# Fitting a helical minibinder to ATP synthase subunit delta

The site on ATP synthase subunit delta from Tolumonas auensis posed a problem of mixed chemistry. Hydrophobic side chains from its helices, strands and a loop lay beside lysine and arginine, so a binder had to cover nonpolar surface while accommodating positive charge. All effects here are computational: structures were predicted, and the modelled interface, not an assay, decided each outcome.

Target sequence: MSEVTTIARPYAKAAFDFAVEQKAVDSWLSMLLFAAEVSKDDTVQQVIHSSMAPEQLAQLFNQICGEQLNEQGQNLIRVMAENGRLSVLPAVVAEFSALKAELDKELEAQITSAAALSEAEKVKIQKSLEARYQRTVRLNCQLDPSLMAGLVIKIGDDIIDASVRSKLNRLAEALQS

Starting binder sequence: GLTLEERYVAKGREIVENSSAEEIAQIFKKASEGDEEAQYEVTSLLFFAAAAETTLIIEPDNEAAQKYEAKLIEAAEILKALQ

A model of the two together, with the target as the first chain:
């Protein structure tokens, strides 16, 4: 693992976690891409590596980026400048993009069960769904005793209904026809 | 002691293991005609079917659960033909 990647990772993770919380991942990626391009400019590089005070450097960098950075993006620049890390912005983009790609693979499975699932059962279901969908799966579990027994899984566009309630309803329909 | 659900599942397993698909279809038919013992057996079969399907969600390659589900599907098809 490169020294630059190790340095960049905490900044990328902090920005990513905030972006997920604010539902602004695409907006943050755009800001970081722009800031990284500014950081690559030869003239900007000379200023970054100069003896300029960190607060002045951040102010100048944020002025150059202008409205392309929102207040939170500008705060990241201030923190990075304070720690002398503006030059790793391209690596921050790389790490942020990797986190986004991992998030984009994740599916949420809504599981409704008649009785509480043990942690062991949850792990087994999660692993089975991950193998089936070839994606990371996050479980969201709820109780509904009206199922009588079994469970219902909603994942992506699919519904898997292994409840007694469903089987009773289907039997009743079959007997009517 | 076993819970009510566990009793139903155990009884349903016993029926599936010891009965043909044709015999299971007759249990469904007798239950629809009001036979109380057959209605208890159908309830037990539905609980076992839910347990078997849950097993297949967790372990899709479980051969025993696959066989049980196949027999119950066959019984349902036989029941439809008897209607």

The binder had 83 residues, so every residue numbered above 100 belongs to the target. At the start, binder helix 3 supplied most of the interface, running from L46, against target K167 and L168, to I58, against target K124 and I125. Between them, E53 formed a salt bridge with K167. Binder E5 touched target A149, while S32 and L79 met L175. Each mutant was made from, and compared with, the best design so far, called the parent.

## Helix 3 and the surface around target V164

F47Q+A49Y+A50F, applied to the starting binder, yielded a far looser predicted binder. In the parent, F47 lay against target M148, A149 and V164, A49 against K167, and A50 against S163 and V164. The mutant could not be placed reliably, so there were no new contacts to read. Losing an aromatic ring at one position and crowding in rings at two others were both plausible causes.

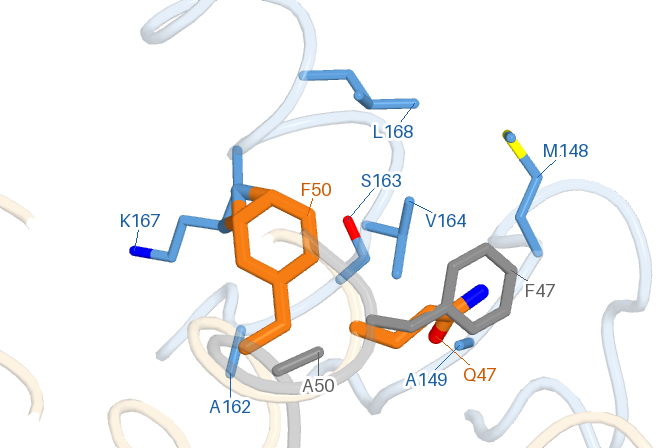
Binder A50F and F47Q near target M148, A149, S163 and V164, with old side chains in gray, new ones in orange and target residues in blue. Dashes in these pictures mark polar contacts in a single prediction; a bond that most other predictions lack is treated as absent in the text.

The predicted affinity of A50L+T54V+I57H, set against the parent, came out far behind. Again the model settled on no dependable arrangement. T54 had only grazed the target, but I57 had covered the strand residues I153 and I160 and made a backbone hydrogen bond to S128. A polar histidine may have suited that patch poorly, and leucine may have overfilled the space at A50, though neither was tested alone.

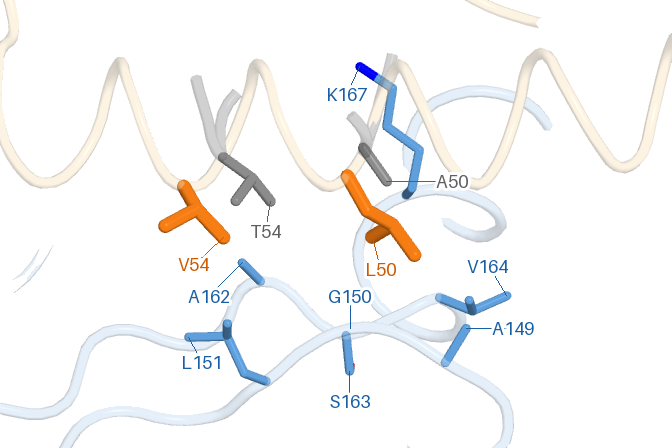
Binder A50L and T54V beside target G150, L151, A162, S163 and V164.

## The target's A149 loop and L175

F47Y+Q66K was predicted to bind about as strongly as the parent, and was not kept. Y47 retained A149 and V164 but no longer reached M148, suggesting that the ring could do much the same work with a hydroxyl attached. Position 66, on helix 4, had no lasting target contact in either form. New hydrogen bonds, from the I58 backbone to S128 and from Q83 to the A174 backbone, brought no net gain.

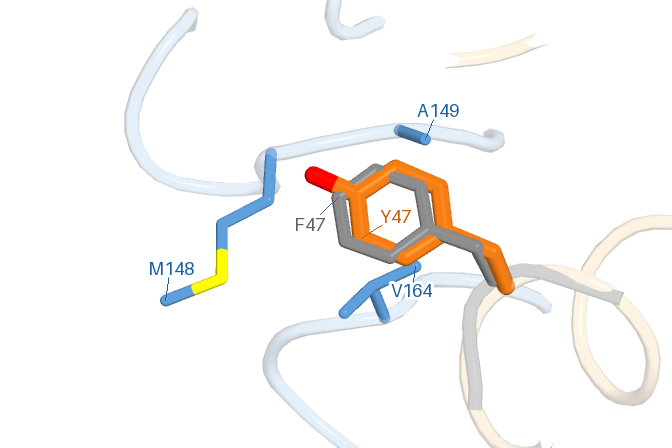
Binder F47Y with target M148, A149 and V164.

S32V was evaluated next, and the modelled binder was about as tight as the parent. Serine and valine at this helix 2 position both rested on target L175. Valine was chemically the closer match for leucine, but it found no additional partner, and S32 stayed.

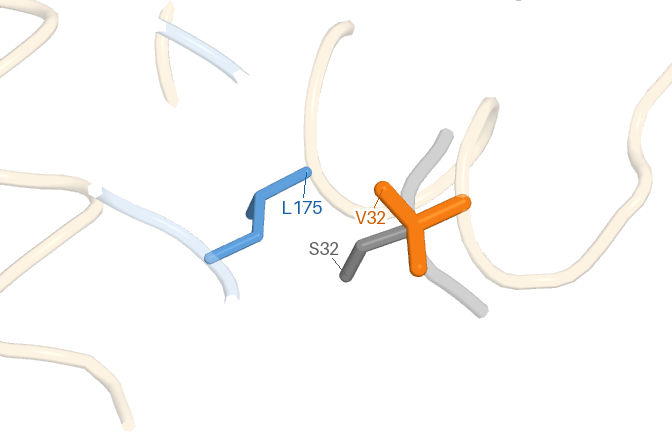
Binder S32V next to target L175.

When E5R+F47Y was introduced, predicted binding weakened. R5, on helix 1, touched A149 as glutamate had, and Y47 again held A149 and V164 without M148. The I58 backbone bond to S128 reappeared, while I57 lost I153. Since F47Y had been tolerated alongside Q66K, suspicion fell on the charge reversal at position 5, although its contacts showed no reason for a penalty.

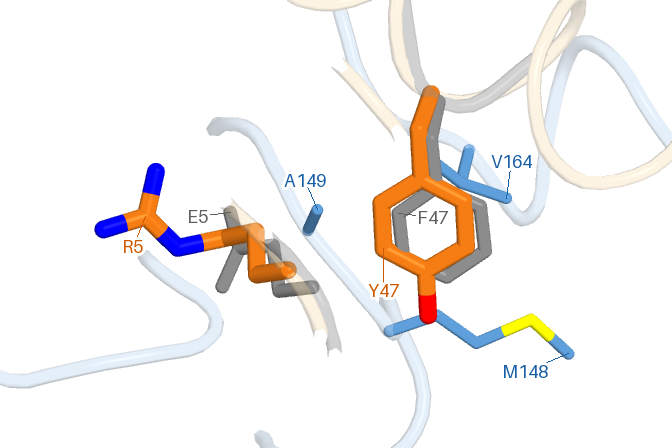
Binder F47Y and E5R around target M148, A149 and V164.

## The target helix at L171 and the neighbouring strands

A76L yielded a far tighter predicted binder and became the parent. Alanine at this helix 4 position had made no steady contact, whereas leucine reached target L171. As a single mutation, it could take the credit. The likely explanation was that the longer, branched side chain buried hydrophobic surface that a methyl group had left uncovered.

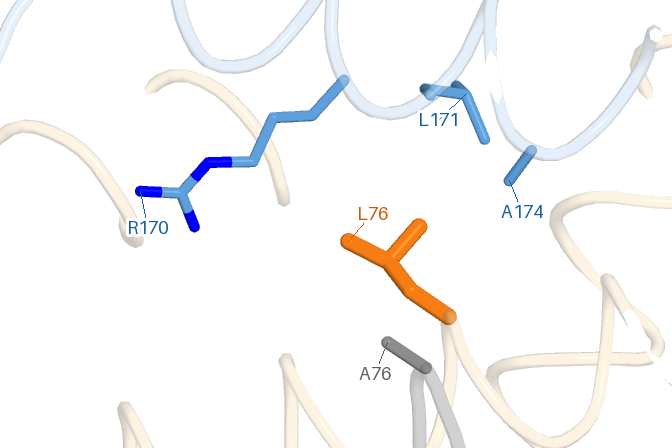
Binder A76L facing target R170, L171 and A174.

The computed affinity of E5W+A50W came out far behind that of the new parent. E5 had touched A149, and A50 had sat against S163 and V164, but the mutant gave no trustworthy complex. Phenylalanine, leucine and tryptophan at position 50 had now each accompanied a large loss. That pointed to a space fit only for a small residue, although other mutations were present every time.

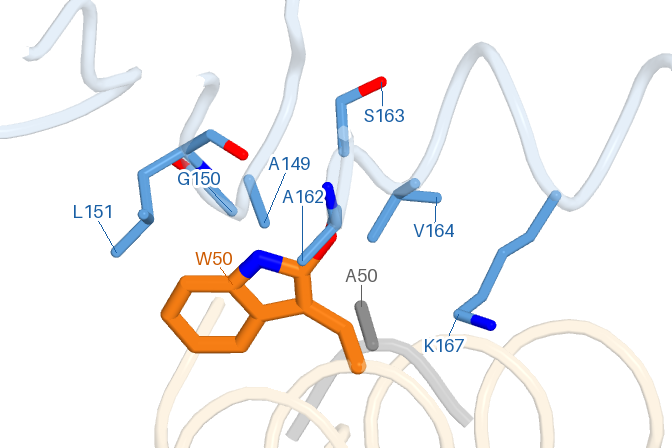
Binder A50W among target A149, G150, L151, A162, S163, V164 and K167.

V42T+L82Q was predicted to bind slightly more strongly than the parent, and both mutations were carried forward. T42, similar to valine in shape, still only brushed L171, and position 82 had no steady target contact before or after. Binder L46 gained packing against L171, perhaps through a small shift of helix 3. The mutated residues' own contacts did not explain the gain.

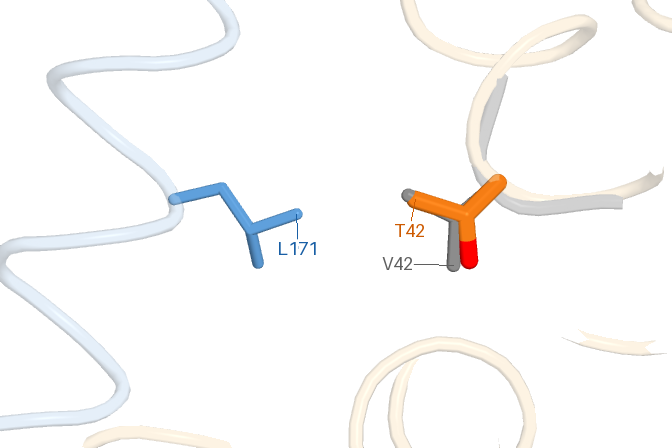
Binder V42T near target L171.

T54V+E69D+I73N was evaluated, and the result was a tighter predicted binder that became the parent. T54 had skimmed L151 and A162, whereas V54, with a methyl in place of the hydroxyl, settled against the hydrophobic L151. On helix 4, I73 had lacked a steady partner, but N73 hydrogen-bonded to target R170, which L76 now also touched. Position 69 stayed out of contact. Both V54 and N73 suited their partners chemically, and their shares could not be separated.

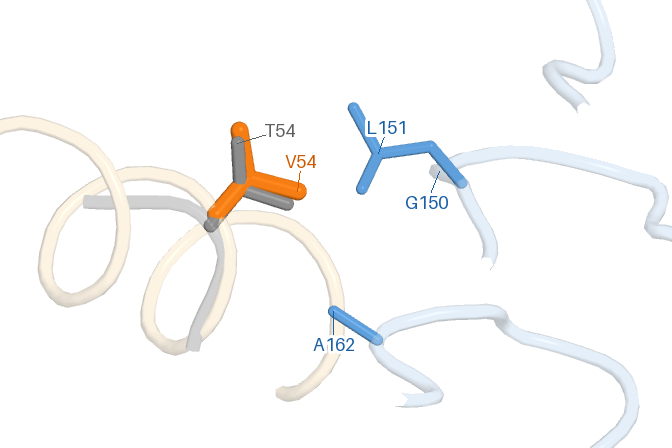
Binder T54V with target G150, L151 and A162.

## The target's C-terminal stretch, from K167 to S177

When K80I was introduced, predicted binding stayed about the same, and K80 was retained. Isoleucine kept the contact from helix 4 to A174, but the backbone hydrogen bond to S177 disappeared, as did the packing of L76 on R170 and of Q83 on L175. Those contacts were apparently either minor or offset by the more hydrophobic side chain.

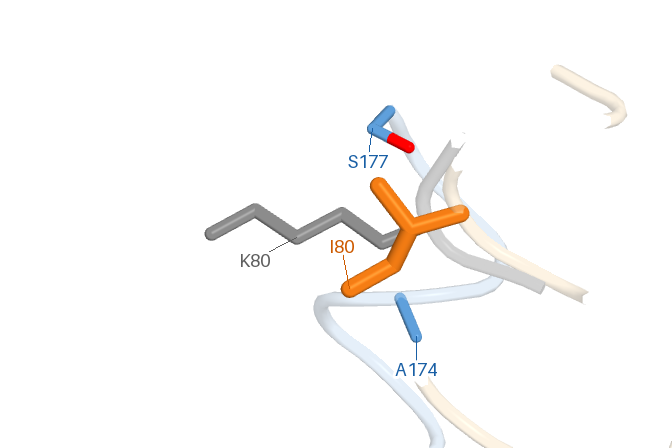
Binder K80I beside target A174 and S177.

A49M+A70E, applied to the parent, yielded a tighter predicted binder and was carried forward. M49 lay against K167 as alanine had, and E53 gained packing on the same lysine, while L46 lost L171. Position 70 made no steady contact in either form. A flexible methionine may have covered the lysine's hydrocarbon stem more fully, but the added negative charge of E70 could also have favored this basic site from a distance.

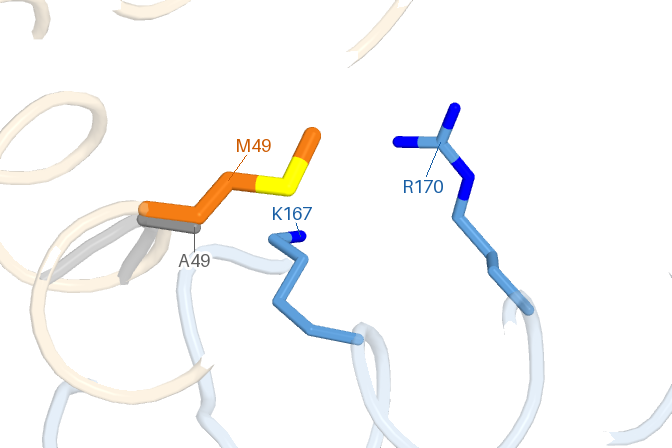
Binder A49M alongside target K167 and R170.

The modelled affinity of S32I+N73W, set against the parent, came out behind. I32 stayed on L175, while W73 traded the hydrogen bond to R170 for packing against K167 and R170. Binder E77 gained a salt bridge with R170, but the positive K80 also came close to that arginine, and L79 lost A174. Given that valine had been neutral at position 32, N73W seemed the likelier cause, though the larger isoleucine could not be cleared.

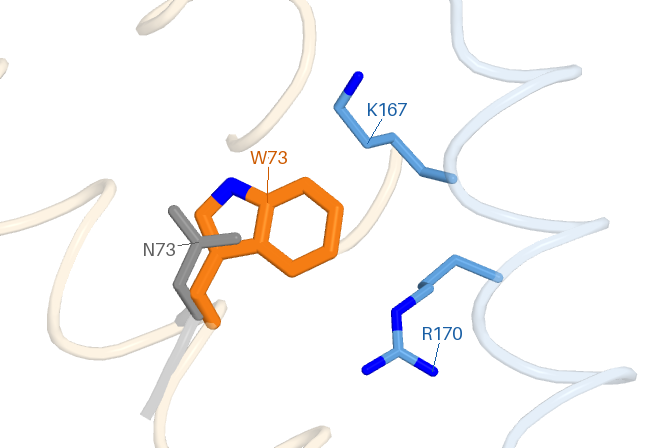
Binder N73W with target K167 and R170.

F47L+M49R+L76F was predicted to bind far less strongly than the parent. L47 held V164 but lost A149. R49 still lay along K167, yet brought its positive charge near R170, and F76 touched R170 and L171 just as leucine had. Elsewhere, A50 left S163 and V164, and N73 lost its hydrogen bond, while E53 gained a salt bridge to R170 and Q83 met Q176. Charge repulsion and altered side-chain shapes may together have unseated helix 3.

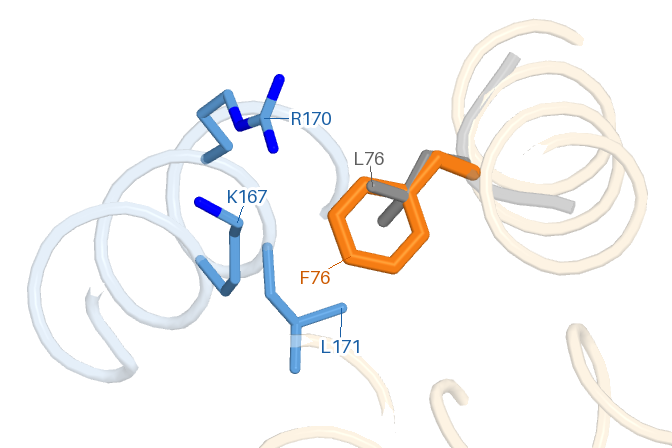
Binder L76F near target K167, R170 and L171.

L76A was evaluated, and the modelled binder was looser than the parent, so leucine stayed. Alanine gave up the packing on R170 and L171. The hydrogen bond from N73 to R170 and the contact of L79 with A174 went too, suggesting that L76 also helped hold its helix 4 neighbours against the target.

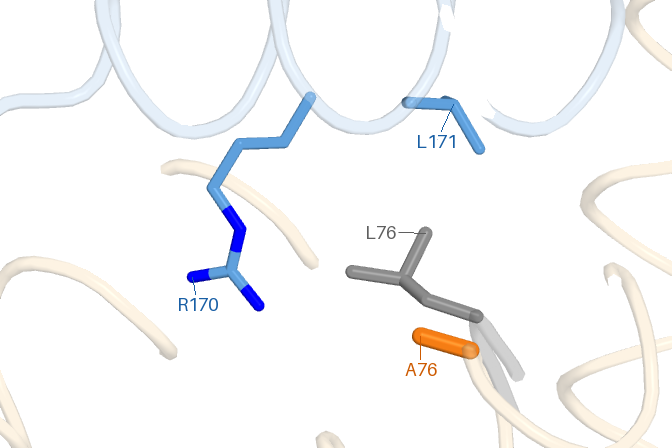
Binder L76A opposite target R170 and L171.

## The interface as a whole

The best design carried V42T+A49M+T54V+E69D+A70E+I73N+A76L+L82Q. Its complex was confidently modelled, and its predicted binding was far better than that of the starting binder.

Final binder sequence: GLTLEERYVAKGREIVENSSAEEIAQIFKKASEGDEEAQYETTSLLFFMAAAEVTLIIEPDNEAAQKYDEKLNEALEILKAQQ

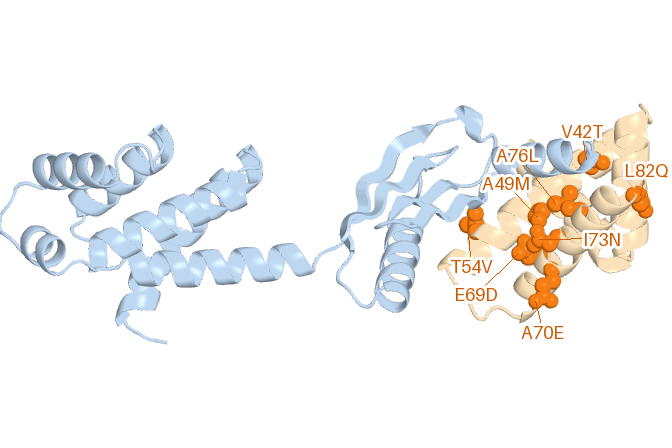
The whole final complex, with the target in pale blue, the binder in pale orange and the side chains that differ from the start as orange spheres.

The predictions favored a binder that laid helices 3 and 4 across the target with hydrophobic side chains of matched size. The clearest preference, tested alone in both directions, was for leucine over alanine at binder position 76, against target L171. Along helix 3, the favored pattern was L46 on K167 and L168, an aromatic ring at 47 on A149 and V164, a small alanine at 50, and isoleucines at 57 and 58. Methionine at 49 and valine at 54 also fitted, though their support came from combined mutations. The target's positive charges were best met by polar partners, with E53 pairing with K167 and N73 bonding to R170. Positions 32 and 80 tolerated valine and isoleucine, respectively, without benefit.

The predictions argued against shrinking L76 to alanine. Less certainly, because these mutations never came alone, they disfavored bulk at 50, arginine at 5 or 49, loss of the ring at 47, histidine at 57, and large aromatics at 73 or 76.